# Nanobody mutations at the interface with bleomycin resistance protein

The starting design is a 124-residue nanobody (VHH) that the model cannot place with confidence on its target, a bacterial bleomycin resistance protein. Every structure and outcome here reflects how a prediction model sees the interface, and none comes from an experiment.

Target sequence: MTTFTALRPVLWTENIDETIGFYTRILGFTLMGRNDDWQWASIRKDDIQIMLSQPNAHEKKEGIGFTGSFYFNVDDVDDLWEDLKTKAKICYEIETFDWDMREFAVYDNNGYILQFGQPVDNIGNTE

Starting nanobody: QVQLVESGGGLVQAGGSLTLSCVASGRTSSIGYMGWFRQAPGKEREFVAAINLGVRSTNYADSVKGRFTISRDDAKNTVYLQMNSLKPEETAVYYCAAFVVIFTEDDITGEDYWGQGTQVTVSS

Structure prediction before any mutation:
Amino acid sequence: MTTFTALRPVLWTENIDETIGFYTRILGFTLMGRNDDWQWASIRKDDIQIMLSQPNAHEKKEGIGFTGSFYFNVDDVDDLWEDLKTKAKICYEIETFDWDMREFAVYDNNGYILQFGQPVDNIGNTE
Amino acid sequence: QVQLVESGGGLVQAGGSLTLSCVASGRTSSIGYMGWFRQAPGKEREFVAAINLGVRSTNYADSVKGRFTISRDDAKNTVYLQMNSLKPEETAVYYCAAFVVIFTEDDITGEDYWGQGTQVTVSS
């Protein structure tokens, strides 16, 4: 039986440099590799690895075609909210929801929805 | 390691056509992108065209759009650059290049590989 050992999304962006800036300066990712000739980058925060690539003209005709979101579990969602709420475009404000998560969401510079959540049971246990 | 060998360069009259070929060998399964760059005398090397070998998307410099076409052989180790309606200012050494995306347990990085180049001369 084949084991899946990692998931490493490739995010399409017309603005590689701007996207590197959003993820590194605003979200605290580290730039792991970059090649301007190929319009490619690799970024990482903790165990999360993301590749960035420029789409071709066919793939851009209606903008970003991804209709989902990226959901990040974080160890202190309230601290992250206080940091991000004035730095990023807000999708929805921080709230504790009926499914026992405290979460909020922002848009990245390309319009991808980034959700950040912390289980209610873990609030107050943050080290 | 990846090795790249270009062919198809030469002398052509303005308005003419050439097809460049690039054959990749070695660790070709790790190549993410292949493409073409060119360097005219006294100028910096510039991007011409690229193809993502995974999703088959292509990208072109604005100066060659509509005249140049990059394509990949079904064998997956060869890319072609069809150059039509060539202009004298396109005289340059054309380099095949590959970009290898390296996946380790801890990170994703990349390395460039370059061919020796092939001369294209477009007479006016």

Residues are numbered sequentially along each chain, without an antibody scheme. All mutations are in the nanobody, and each mutant is made from and compared with the parent, the best design up to that point.

## CDR3 and CDR1

The mutant A97F/A98V/F99M is less likely to bind than the starting design, by the model. It enlarges two alanines at the base of CDR3 and trades an aromatic ring for a flexible chain. Neither design has a reliable placement, so contacts cannot explain the difference, and the starting design remains the parent.

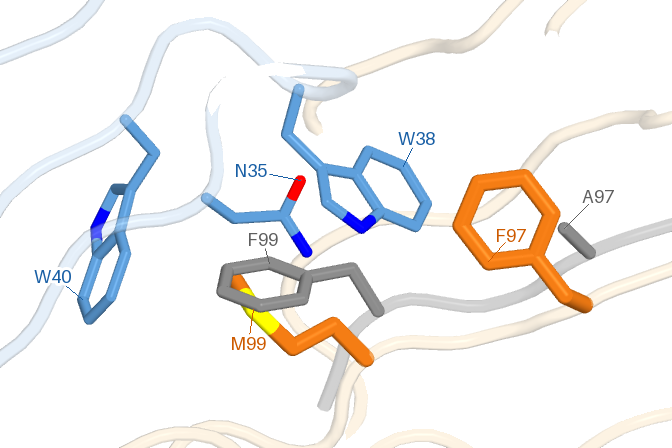
F99M and A97F near target Asn35, Trp38 and Trp40, with old side chains in gray, new ones in orange and target residues in blue. Each close-up shows one of several predicted models, with close polar atoms joined by dashes; the text follows the consensus of the predictions, so the two can differ.

With T104L/D112S in CDR3, the model finds binding more likely, and this mutant becomes the parent. A defined pose emerges: the Leu104 backbone hydrogen-bonds to target Arg8, and Ser112 to target Asn35 and Trp38. A small neutral hydroxyl may suit that amide and indole better than a carboxylate does, although neither mutation is tested alone.

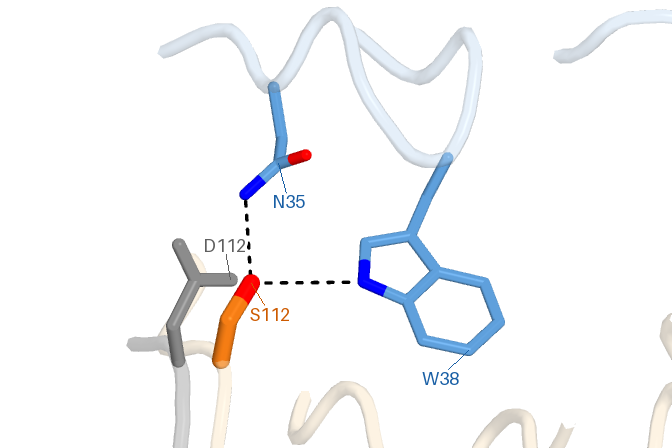
D112S beside target Asn35 and Trp38.

Y33R, in CDR1, makes predicted binding more likely and is carried forward. Like the tyrosine, Arg33 lies against target Trp38 and hydrogen-bonds to target Ser53, but it also bonds to the Trp38 backbone. Its reach and multiple donors probably allow this extra link. Elsewhere, hydrogen bonds form from binder Ser57 to target Asn56 and from the binder's Gly110 backbone to target Asn35.

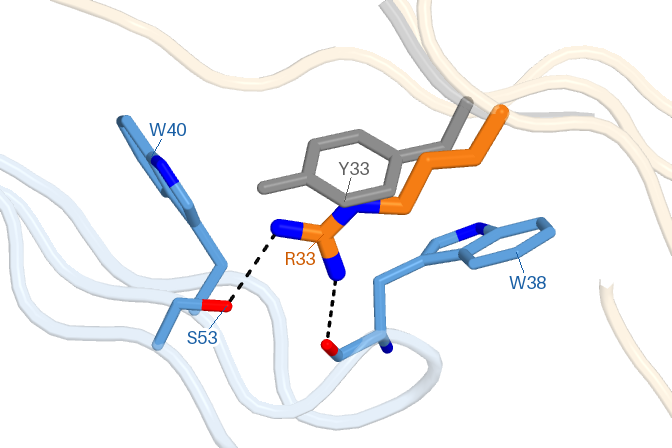
Y33R with target Trp38, Trp40 and Ser53.

The CDR3 pair D107Y/S112M is much less likely to bind, by the model, and is discarded. In the parent, Asp107 only grazes target Met32 and Gln49, whereas Ser112 hydrogen-bonds to target Asn35 and Trp38. The mutant has no dependable pose. Losing the serine hydroxyl is a plausible cause, but the bulky tyrosine may contribute.

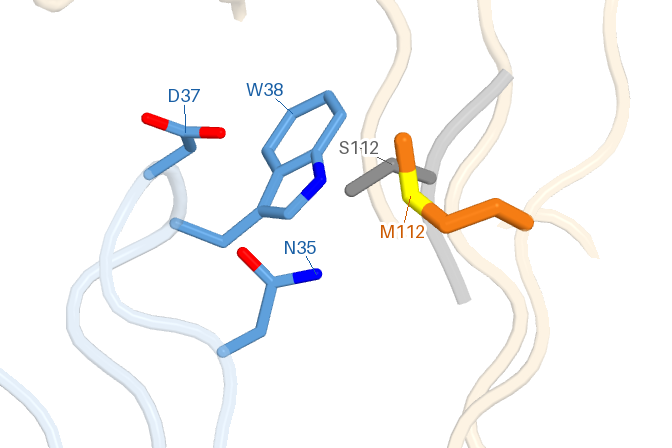
S112M with target Asn35, Asp37 and Trp38.

Combining V55H in CDR2 with G110L/S112Y in CDR3 leaves modelled binding far less likely, so the parent stands. Val55 has only a glancing contact with target Asn56, while Gly110 and Ser112 both hydrogen-bond to target Asn35. The model can no longer place the nanobody, perhaps because larger side chains crowd this close approach.

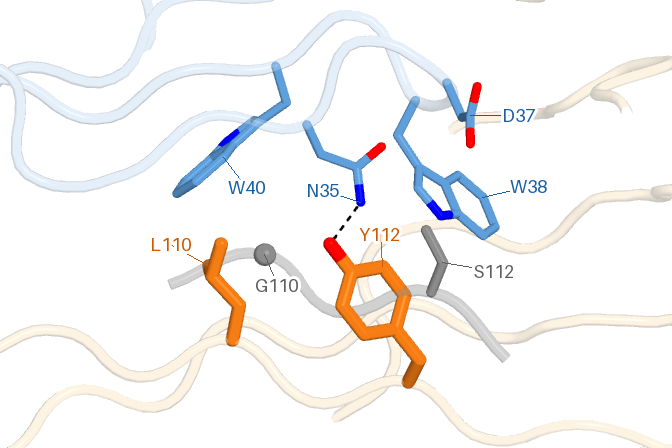
S112Y and G110L near target Asn35, Asp37, Trp38 and Trp40.

R33S/G35A/F99L/G110S, spanning CDR1 and CDR3, is predicted to be much less likely to bind and is dropped. Gly35 lightly touches target Trp38 in the parent, and Gly110 bonds to target Asn35 through its backbone. The pose becomes uncertain, possibly because the mutant shortens both Arg33 and Phe99, whose ring rests against target Asn35, Trp38 and Trp40.

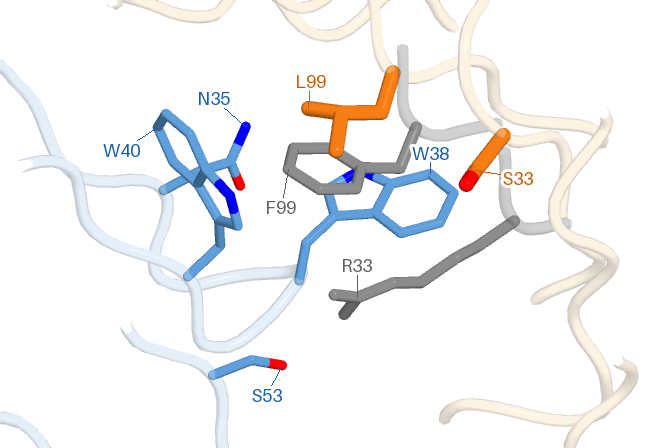
F99L and R33S with target Asn35, Trp38, Trp40 and Ser53.

D106N leaves the predicted likelihood of binding about the same and is not kept. Asp106 makes a backbone hydrogen bond to target Gln49, and Asn106 makes one to target Arg44 instead. Contact through the main chain may explain why removing the charge matters little.

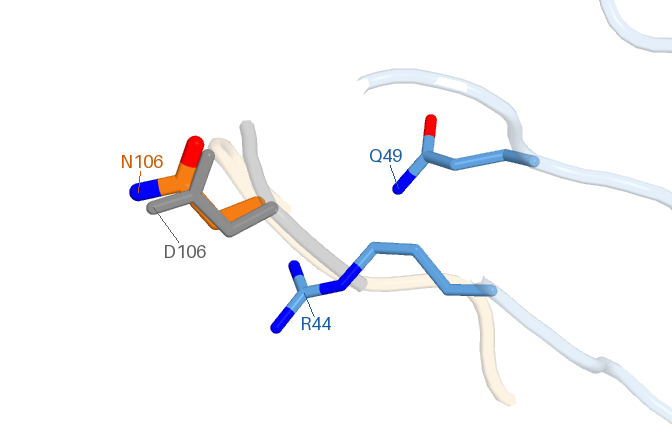
D106N near target Arg44 and Gln49.

## CDR2 and CDR3

By the model, S57W/L104Y/G110I is far less likely to bind, and the parent is retained. Ser57 in CDR2 sits against target Asn56 and hydrogen-bonds to it, Leu104 now only brushes target Arg8, and the Gly110 backbone bonds to target Asn35. All three positions gain bulk, which may obstruct docking, but the mutant has no trustworthy pose to show where.

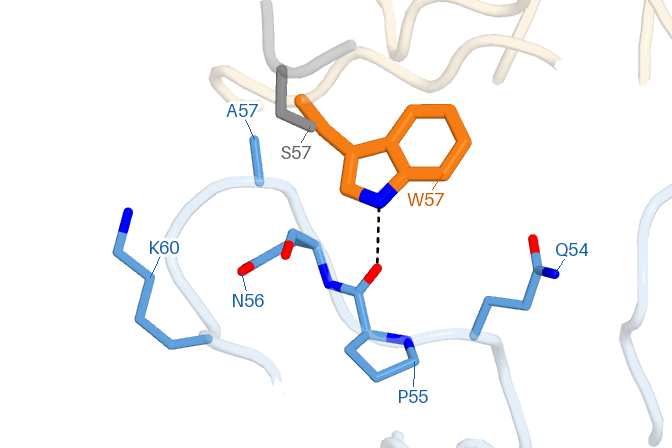
S57W with target Gln54, Pro55, Asn56, Ala57 and Lys60.

T58L/A97M makes binding less likely in the prediction and is set aside. Thr58 skims target Asn56 and Ala57, and Leu58 skims only the latter. Where Ala97 contacts target Trp38, Met97 also reaches target Asp37, and framework Trp114 loses its own packing on that aspartate. The longer side chain may therefore displace a useful neighbor.

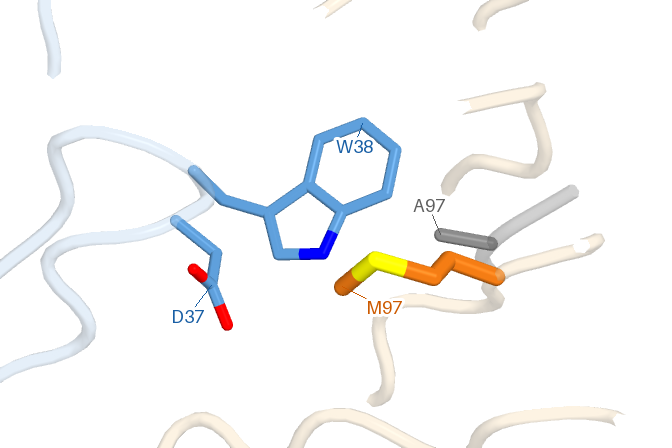
A97M beside target Asp37 and Trp38.

N52W/V101L/I108V/T109Y is more likely to bind, by the model, and becomes the parent. Trp52 lays its broad ring against target Gln54 and Asn56, where Asn52 hardly reaches Asn56. Leu101 adds target Met51 to its contact with Trp40. Val108 still packs against target Arg8, Trp40 and Met51, but gives up Gln49 and a backbone bond to Ser42, while position 109 stays peripheral.

Binder Asp107 also gains a salt bridge to target Arg44, and the Asp106 backbone a bond to target Arg8, although binder Phe103 leaves target Met51. Broader packing may underlie the gain, but no single mutation can be credited.

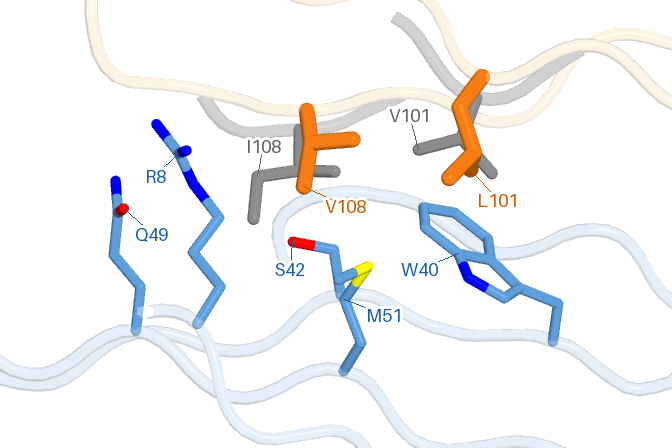
I108V and V101L among target Arg8, Trp40, Ser42, Gln49 and Met51.

## The base of CDR3

With A97Q alone, the nanobody is less likely to bind in the model, so alanine stays. Gln97 keeps the packing on target Trp38 and adds hydrogen bonds to Asp37 and Trp38, and binder Ala50 gains contact with that tryptophan. However, binder Asp106, Asp107 and Val108 lose their respective links to target Arg8, Arg44 and Trp40. A longer residue here seems to gain local bonds at the expense of the rest of the loop.

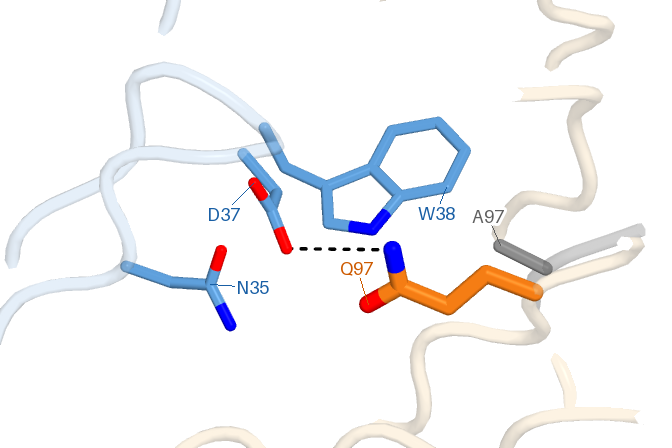
A97Q with target Asn35, Asp37 and Trp38.

The model rates A97M/F99W much less likely to bind, and the pair is rejected. Ala97 and Phe99 both meet target Trp38 in the parent, with Phe99 also covering Asn35 and Trp40. Enlarging both may overfill this patch, and no clear binding mode survives.

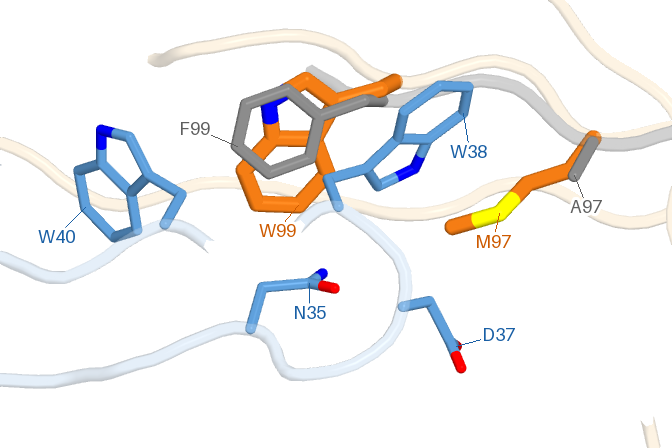
F99W and A97M near target Asn35, Asp37, Trp38 and Trp40.

For A98P/F103Y/E111L/S112N, predicted binding is less likely, leaving the parent in place. The first three positions keep their contacts, while Asn112 retains the hydrogen bond to target Asn35 but merely packs against Trp38. Binder Arg33 and Asn59 lose their bonds to the target backbone at Trp38 and Ala57, and binder Trp52 leaves target Gln54. New packing by binder Ala50 and Asn59 apparently does not compensate.

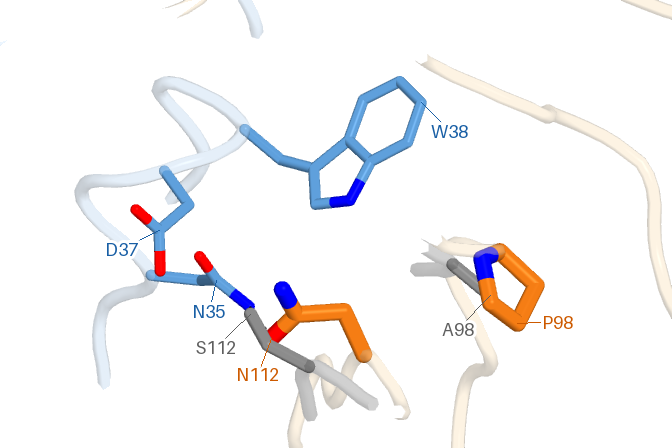
S112N and A98P with target Asn35, Asp37 and Trp38.

## The middle of CDR3 and the other loops

E105P/D107A/G110S yields a design that is more likely to bind, by the model, and all three mutations are carried forward. Glu105 has no stable target contact, whereas the Pro105 backbone hydrogen-bonds to target Gln49. Ala107 exchanges the salt bridge with target Arg44 for packing on Met32, and Ser110 exchanges a backbone bond to target Asn35 for packing on Trp40.

The binder's Leu104 backbone bonds to target Arg8 again, while Asp106 loses its bonds to target Arg8 and Gln49, and binder Asn59 its bond to target Ala57. A stiffer, less acidic loop may fit this surface better, though the three effects are not separated.

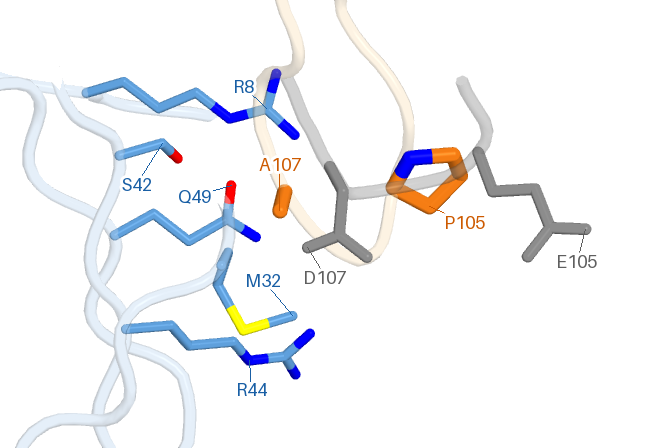
D107A and E105P among target Arg8, Met32, Ser42, Arg44 and Gln49.

R33G/D106R/A107S/S110I is far less likely to bind according to the model and is not adopted. Gly33 loses the arginine's hydrogen bonds and scarcely contacts target Trp38. Arg106 forms a salt bridge with target Asp47 but brings positive charge close to target Arg44. Ser107 swaps packing on target Met32 for a backbone bond to Gln49.

Ile110 spreads over target Asn35, Trp38 and Trp40 as binder Phe99 loses Asn35 and Trp40, suggesting competition for space. Crowding, repulsion and the missing Arg33 could all contribute.

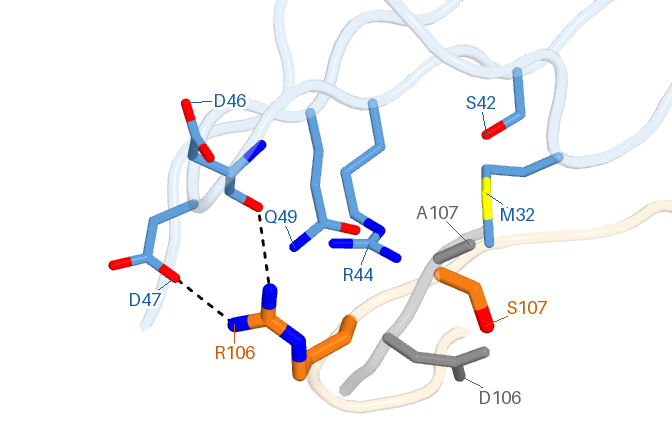
D106R and A107S near target Met32, Arg44, Asp47 and Gln49.

S57G in CDR2 is about as likely to bind as the parent, by the model, and serine is retained. Gly57 gives up the hydrogen bond and packing with target Asn56 and only brushes Asn56 and His58. The serine's contacts thus appear dispensable.

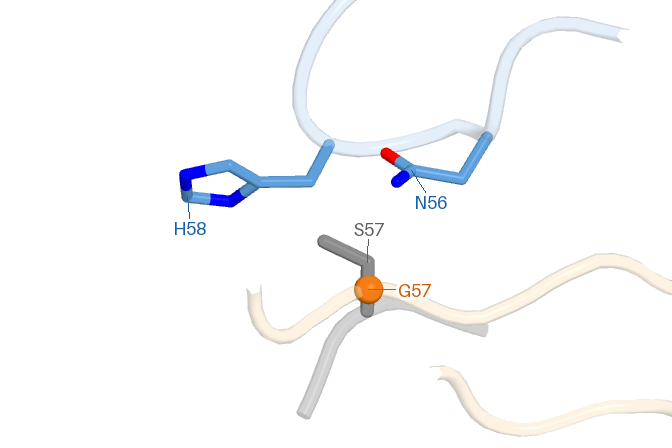
S57G beside target Asn56 and His58.

G35D/T58P/L101W/P105R makes modelled binding much less likely and is discarded. In the parent, Gly35 lies near target Trp38, Thr58 pairs backbone to backbone with target Ala57, Leu101 rests on target Trp40, and Pro105 bonds to target Gln49. The mutant cannot be placed reliably. Added charge, added bulk or the missing amide hydrogen of Pro58 could each be responsible.

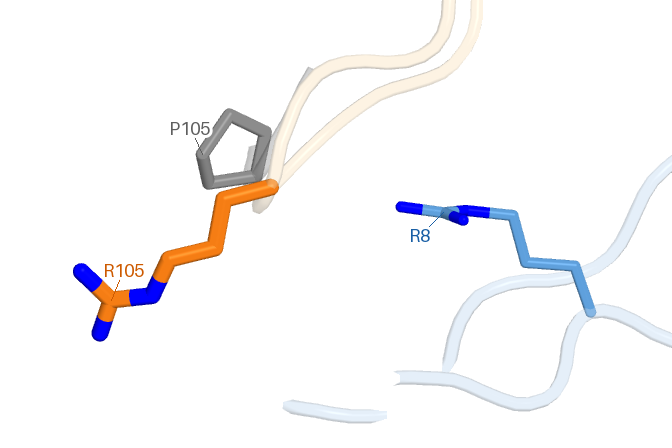
P105R near target Arg8.

## The resulting interface

The best design overall is the E105P/D107A/G110S mutant, which inherits Y33R, N52W, V101L, T104L, I108V, T109Y and D112S. By the model, it is far more likely to bind than the starting design, although confidence in its interface is only moderate.

Final nanobody: QVQLVESGGGLVQAGGSLTLSCVASGRTSSIGRMGWFRQAPGKEREFVAAIWLGVRSTNYADSVKGRFTISRDDAKNTVYLQMNSLKPEETAVYYCAAFVLIFLPDAVYSESYWGQGTQVTVSS

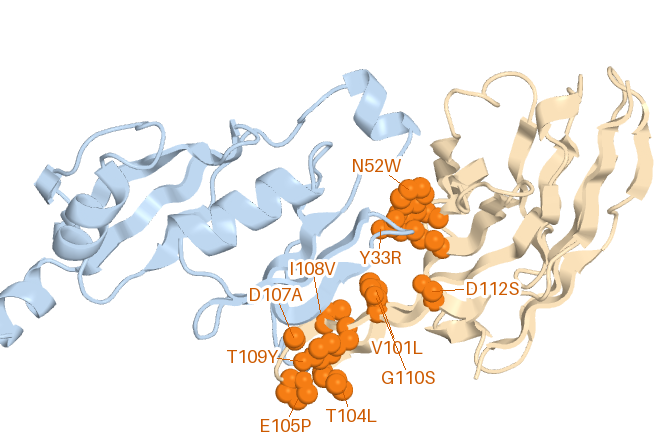
The final complex, with the target in pale blue, the binder in pale orange and side chains that differ from the start as orange spheres.

The predictions favor a binder built around target Trp38 and Trp40. On the binder, this means a long hydrogen-bond donor at position 33 (arginine, the only gain isolated by a single mutation), a small Ala97, an aromatic Phe99, medium aliphatic residues at 101 and 108, and serines at 110 and 112. Framework Phe37, Arg45 and Trp114 surround target Asp37, with the arginine supplying a salt bridge.

The favored CDR3 also uses its backbone to bond to target Arg8, Ser42, Arg44 and Gln49, with Ala107 against target Met32. In CDR2, a broad aromatic at 52 covers target Gln54 and Asn56, and the Thr58 backbone pairs with target Ala57. Mild mutations at binder positions 57 and 106 appear tolerated.

The predictions disfavor enlarging binder Ala97, even when this adds hydrogen bonds. On the weaker evidence of combined mutations, they also argue against shortening Arg33, replacing Phe99, adding bulk at 110 or 112, and placing a positive charge beside target Arg44.